# Reshaping a nanobody against an HPr domain-containing protein

The target is an HPr domain-containing protein from Oscillospiraceae.

Target sequence: MRKEDIPKGIITNMIKAYIRINDLNDIKTLHEAALSCKYDLVVQSVTKILNPKSLMGIFGLGTKKTVSLVAKYDDKRDFLEKFGDLIST

Starting nanobody, numbered sequentially rather than by an antibody scheme: QVQLVESGGGLVQPGGSLRLSCVASGFTFSPNRISFAGWFRQAPGKEREGLSRIIINYSSRTSYSDSVKGRFTISRDNAKNTVYLQMNSLKPEDTAVYYCARIEVDFENAPRYTYWGQGTQVTVSS

This is the structural model for those sequences.
């Protein structure tokens, strides 16, 4: 219940954002953007942790859902240049 | 204190063009948020429709709805605190009140805030 309130400053070298995957084009966008990244990435769904740089890793993601994208390096400009189209609003 | 003001609406013939502007005041950027600007529209008797968005604080990534992709272009000029919507190849079905919005999203699962302008009328008619 209070885990959502943990201050961001405890985890300072990572970026976590929600992304929206509506269709297969969004999966393609996610995969291609992930391949261009030099830093490690994880996609967190309800039941799985997936590697978006792996085609096998993203086959199980599905569509019509919002998931977390985590970057293991804090470069917000690069992250948003690559994944900004997918950020859930 | 925060305010968004749209301008540039009016009457135009089918096939014509208009450029909308949205001037923002009272906003600050934060390293912990993603700041978007967006354009929405609402025709009488219809729900508000999202048209386009642009990131304004880290990147200039843009996105468009299928209904306007290829005809409308969103852009920004941060020095003027202004976001634009260039609308080309206008059709009668584009007739609506157009609203700009500012959307602030934290990087984690923190609150999202949306701020709206007052709207500007666009009418596409022969």
């Amino acid at each position: 219940m209070r885990k959502e309130d943990i201050p961001k400053g405890i985890i300072t070298n990572m970026i976590k954002a929600y992304i929206r995957i509506n269709d297969l084009n969004d999966i393609k966008t996610l995969h291609e953007a992930a391949l261009s990244c030099k830093y490690d990435l994880v996609v967190q769904s309800v039941t799985k942790i997936l590697n978006p740089k792996s085609l096998m890793g993203i086959f199980g993601l599905g569509t019509k859902k919002t998931v977390s994208l985590v970057a293991k390096y804090d470069d917000k400009r690069d992250f948003l240049e690559k994944f900004g189209d997918l950020i859930s609003t | 204190q925060v305010q968004l003001v749209e301008s540039g609406g009016g009457l135009v013939q089918p096939g014509g063009s208009l450029r909308l502007s949205c001037v923002a005041s009272g906003f600050t950027f934060s390293p912990n948020r993603i700041s978007f600007a967006g354009w929405f529209r609402q025709a009488p008797g219809k729900e508000r429709e999202g048209l386009s968005r642009i990131i304004i604080n880290y990147s200039s990534r843009t996105s468009y709805s299928d209904s306007v992709k290829g005809r409308f272009t969103i852009s920004r000029d941060n020095a003027k605190n202004t976001v634009y919507l260039q609308m080309n190849s206008l059709k009668p079905e584009d007739t609506a009140v157009y609203y700009c919005a500012r959307i602030e999203v934290d990087f984690e699962n923190a609150p999202r805030y949306t701020y709206w302008g007052q709207g500007t009328q666009v009418t596409v008619s022969s």

All structures and outcomes here are computed, not measured, and come from comparing predicted interfaces.

## The target's last helix, tail and neighbouring strand

Round 1 makes two replacements in the nanobody, R53K and F107H. In CDR2, R53 hydrogen-bonds to target T89 and the backbone of G84, D85 and I87; in CDR3, F107 lies against target I15, K76 and L80. The pair is predicted to be very harmful, leaving no reliable docking. Lysine probably cannot reproduce arginine's fan of hydrogen bonds, and histidine is more polar than phenylalanine, but either could be responsible.

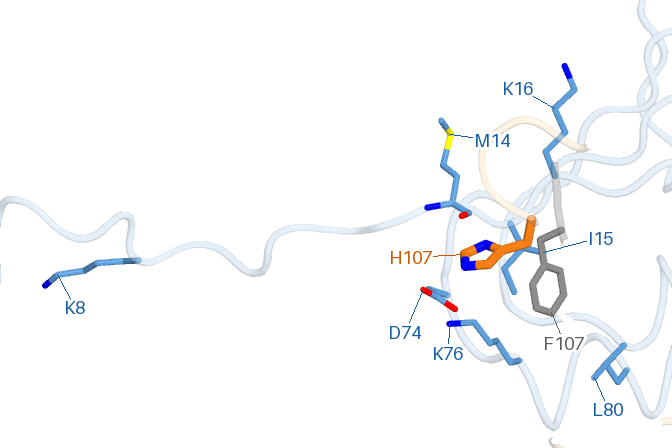
F107H near target I15, K16, K76 and L80, with the old side chain gray, the new one orange and target residues blue. The close-ups each come from a single predicted structure, whose polar contacts are dashed; some don't hold up in repeat predictions, and the text doesn't count them.

Round 2 returns to the starting nanobody, still the working design, for I55S, N109F and R112N. I55 covers target L80 and G84, N109 hydrogen-bonds to target Y18, and R112 to the backbone of target T89. The predicted harm is large, and the complex becomes uncertain. Giving up a hydrophobic contact and polar anchors together may be too much.

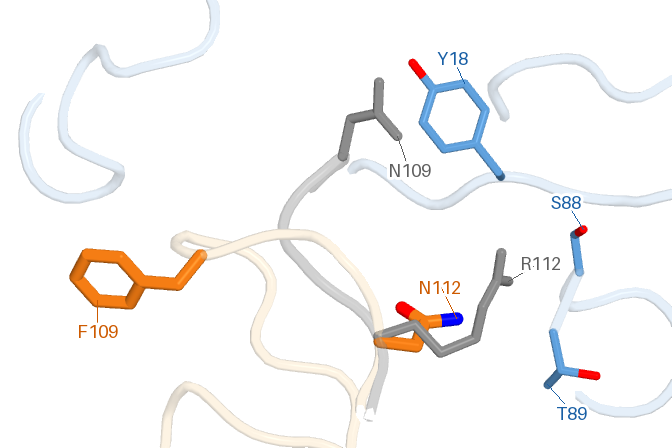
R112N and N109F, overlaid on the earlier pose, beside target Y18, S88 and T89.

Round 3 combines F36E, R53L and S59K. F36 in CDR1 rests on target I87 and T89, R53 holds the end of the target helix, and S59 meets target L80. This is predicted to be severely harmful, with no dependable pose. Leucine's side chain cannot hydrogen-bond, and the other replacements bring charges next to hydrophobic residues; any of these could matter.

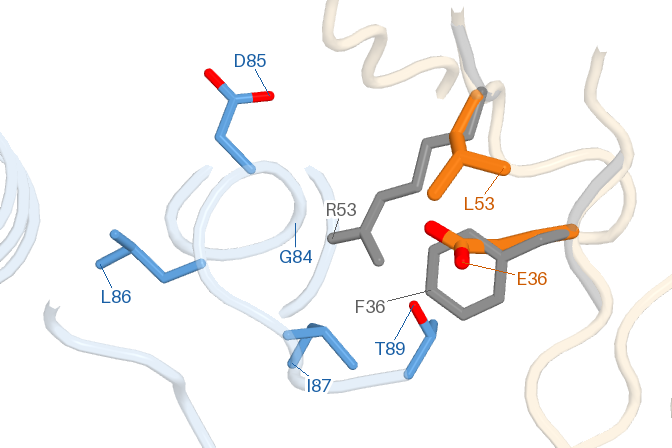
R53L and F36E, superimposed on the earlier pose, with target G84, D85, I87 and T89.

Round 4 moves to the rim with T62R and V105S. T62 only grazes target D85, as V105 does target S88 and T89. Together they are predicted to be harmful. R62 stays marginal to target D85 despite their opposite charges, and S105 has no lasting contact. Such small differences do not explain the loss.

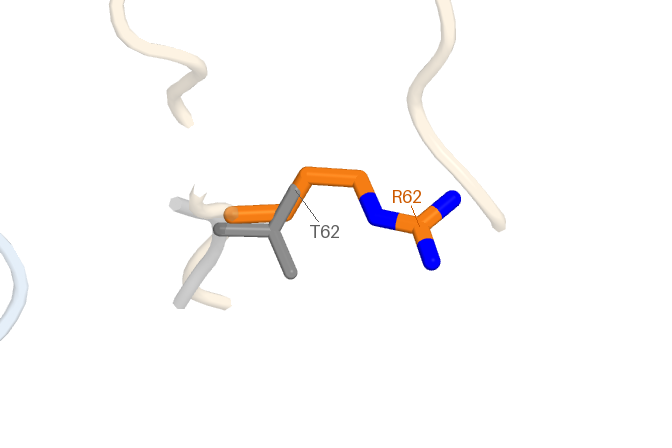
T62R, with no target residue close enough to be drawn.

Round 5 tries F107L and N109T, where the ring covers target I15, K76 and L80 and the asparagine bonds to target Y18. The prediction is harmful. L107 keeps target I15 and K76 and adds a main-chain hydrogen bond with K16, but leaves L80, while T109 hardly reaches target Y18. Binder I34, I55 and S59 also lose contacts, suggesting a generally looser fit.

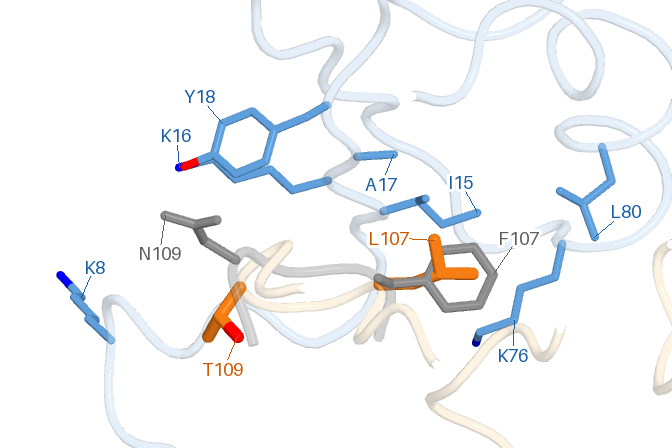
F107L and N109T among target I15, K16, Y18, K76 and L80.

## CDR2 along the helix

Round 6 introduces Y58D and I103F. Y58 lies across target K76, R77 and L80, with a backbone hydrogen bond to R77, and I103 touches target T89. The result is predicted to be very harmful, and the nanobody cannot be placed with confidence. Aspartate's charge may be a poor exchange for a broad ring, even beside basic residues, or phenylalanine may crowd the target's tail.

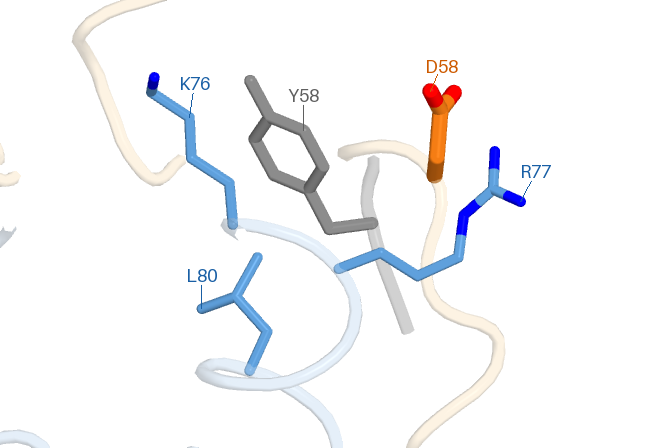
Y58D beside target K76, R77 and L80.

Round 7 makes F36L and I55L, changing the ring on target I87 and T89 and the side chain over target L80 and G84. Although both stay hydrophobic, the predicted effect is severely harmful. No trustworthy pose emerges, which suggests that shape matters at one or both positions.

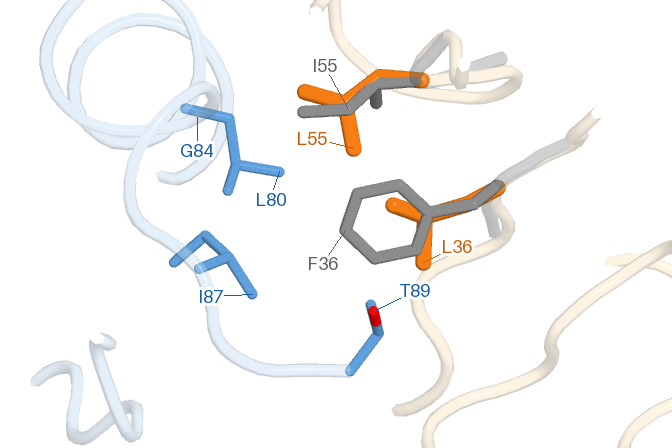
I55L and F36L, laid onto the earlier pose, with target L80, G84, I87 and T89.

Round 8 pairs I55V with R61K. I55 sits on target L80 and G84; R61 leans on target E81 and G84, bonds to the E81 backbone and forms a salt bridge with D85. The pair is predicted to be very harmful, with docking unresolved. Lysine preserves the charge, so valine's shorter reach is a plausible cause, though this round cannot separate them.

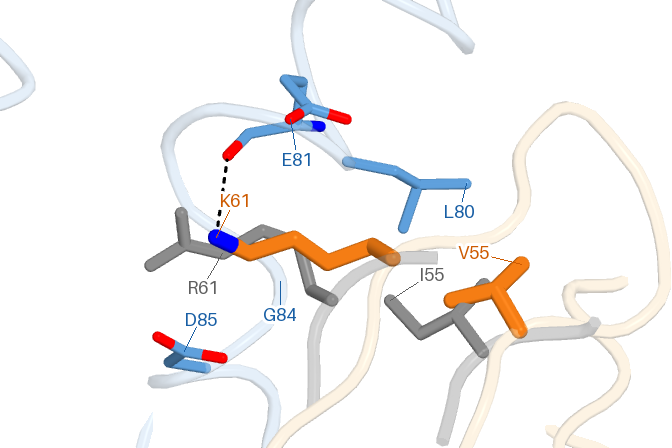
R61K and I55V against target L80, E81, G84 and D85.

Round 9 tests I55F, at the same contact with target L80 and G84, and R112N, at the hydrogen bond to target T89. Large harm is predicted, again without a credible complex. A ring may not fit so close to the helix, and asparagine may be too short to reach the tail.

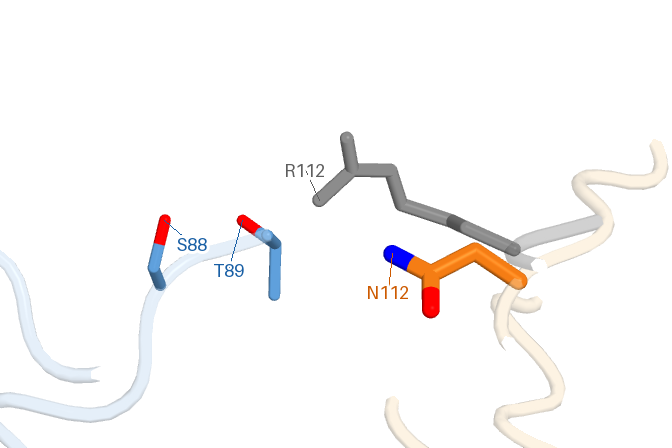
R112N, overlaid on the earlier pose, near target S88 and T89.

Round 10 brings I34A and R61L. I34 touches target L80 and I87, and R61 bonds to target E81 and D85. These are predicted to be harmless, with no real gain, and are not kept. A34 retains target L80, L61 rests on target G84 and D85, and binder I55 and S59 lose some packing. The salt bridge appears dispensable here, perhaps because leucine still covers the helix.

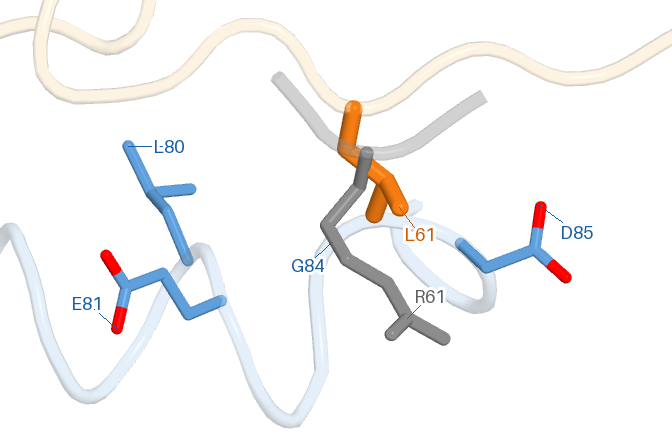
R61L beside target L80, E81, G84 and D85.

Round 11 combines S59V with R61K. S59 touches only target L80, while R61 spans target E81, G84 and D85. The combination is predicted to be helpful and becomes the working design. V59 reaches target R77, L80 and E81, and K61 preserves the backbone hydrogen bond and salt bridge. Valine's wider nonpolar contact is the likely benefit, though it is not isolated. Since lysine is accommodated here, suspicion in round 8 falls on I55V.

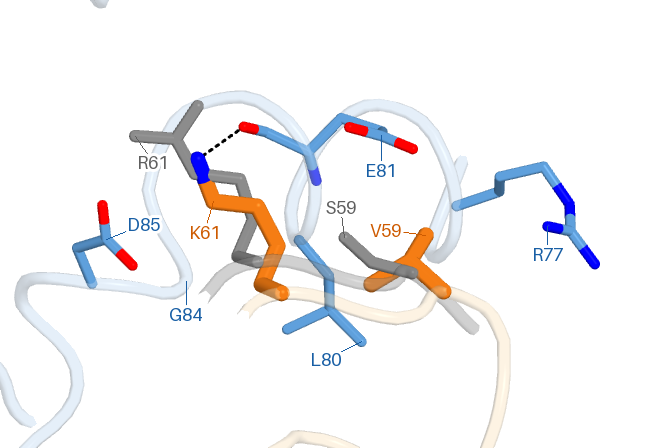
R61K and S59V along target R77, L80, E81, G84 and D85.

## Around the terminal threonine

Round 12 makes R53Q and V105H. R53 ties the end of the target helix to the tail, and V105 skims target S88 and T89. The prediction is very harmful, with no settled placement. Glutamine lacks arginine's reach and charge, a plausible problem where a helix ends in exposed carbonyls, but histidine may contribute too.

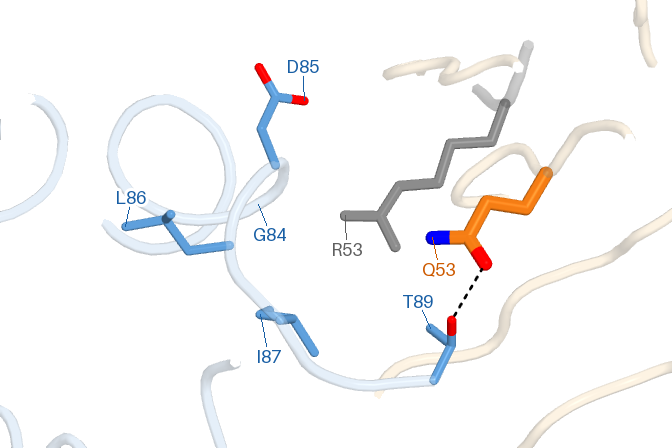
R53Q near target G84, D85, L86, I87 and T89.

Round 13 tries A110G and R112K. A110 has no persistent target contact; R112 lies against target T89 and bonds to its backbone. This pair is predicted to be helpful, and both are carried forward. K112 keeps arginine's contacts, G110 remains free of the target, and binder N109 gains contact with target K16. Glycine may let CDR3 settle against the strand, or lysine may suit the tail better.

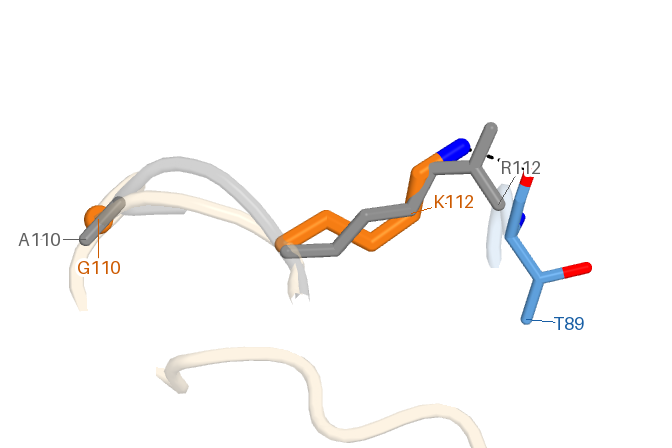
R112K and A110G with target T89.

## CDR3 and the strand

Round 14 repeats F107L and N109T in this new background. F107 now has a main-chain hydrogen bond with target K16 besides touching I15, K76 and L80, and N109 rests on target K16 and Y18. Once more the pair is predicted to be harmful. L107 keeps only target K16 and K76, T109 just brushes target Y18, and binder I34 loses target I87. Thinner packing is the likely cost.

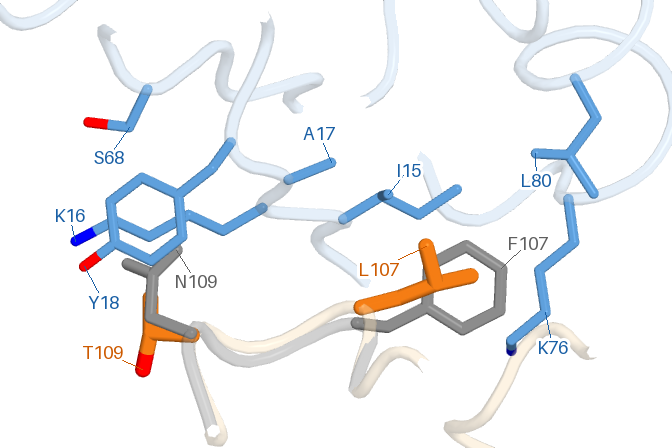
F107L and N109T beside target I15, K16, Y18, K76 and L80.

Round 15 couples F107L with I56L. F107 bridges the target's strand and helix, whereas I56 makes no regular target contact. The predicted effect is harmful. L107 holds target I15, K16 and K76 but not L80, and L56 stays out of contact. Binder I34 loses target I87, and binder E108 loses a main-chain bond with target K16, so either replacement may be shifting the loops.

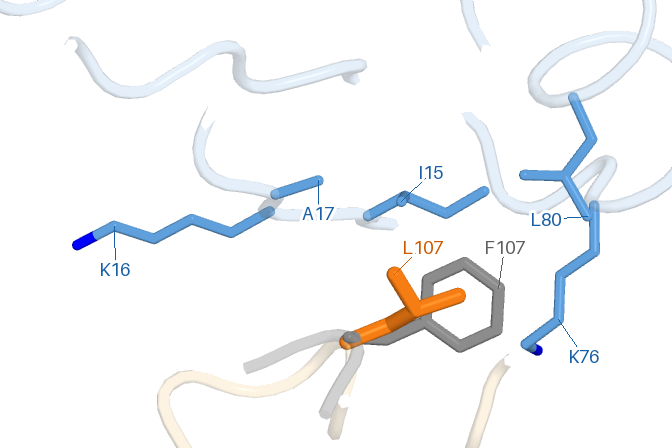
F107L near target I15, K16, A17, K76 and L80.

Round 16 combines I34V, F107L and P111E. I34 touches target L80 and I87, F107 bridges strand and helix as before, and P111 has no stable target partner. The set is predicted to be helpful and joins the working design. V34 keeps target L80, L107 keeps target I15, K16 and K76, and E111 finds no partner.

Binder G110 gains a main-chain bond with target K16, and binder R53 settles against target T89. Meanwhile binder E108 and N109 lose interactions with target K16, and binder I55 leaves target L80. Removing proline may let CDR3 pair differently with the strand. Because every earlier combination containing F107L is harmful, its companions are the likelier source of the gain.

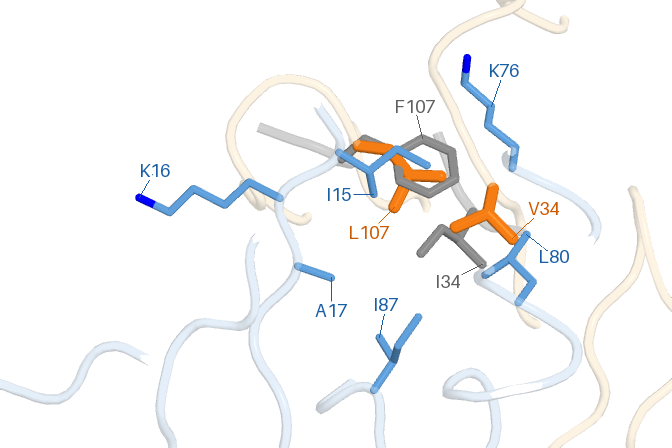
F107L and I34V among target I15, K16, K76, L80 and I87.

Round 17 makes S30D and N109T. S30 has no sustained target contact, and N109 now only grazes target K16 and Y18. The pair is predicted to be harmless, changing essentially nothing, and is not adopted. D30 stays out of contact and T109 is equally peripheral, so there is probably little here to lose.

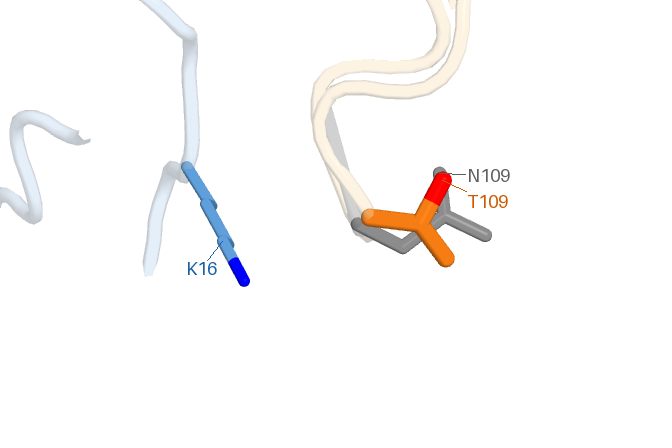
N109T beside target K16.

## The interface as a whole

The best design is the one from round 16, carrying I34V, S59V, R61K, F107L, A110G, P111E and R112K. It is predicted to be far better than the start, with a confidently modelled interface.

Final nanobody: QVQLVESGGGLVQPGGSLRLSCVASGFTFSPNRVSFAGWFRQAPGKEREGLSRIIINYVSKTSYSDSVKGRFTISRDNAKNTVYLQMNSLKPEDTAVYYCARIEVDLENGEKYTYWGQGTQVTVSS

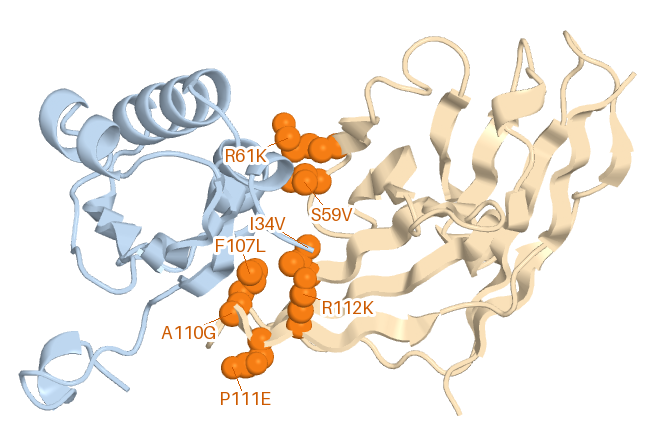
The final complex, target pale blue and binder pale orange, with side chains that differ from the start as orange spheres.

The predictions favor hydrophobic cover around target L80, supplied by binder V34, Y58 and V59, with binder I55 over target G84 and binder F36 and I103 against the tail. They also favor long, positive hydrogen-bond donors: binder R53 at the helix end, K112 at target T89, and K61 at target E81 and D85, although leucine is tolerated at 61 alongside I34A. At the strand, they favor main-chain pairing with target K16 through binder L107 and G110, with that leucine accepted only in the company of I34V and P111E.

They disfavor replacing binder R53, I55 or F36, even conservatively, as well as the combinations containing R112N, Y58D with I103F, or a polar residue at 105. Every replacement comes with at least one other, so these preferences are inferences, firmest for R53 and I55.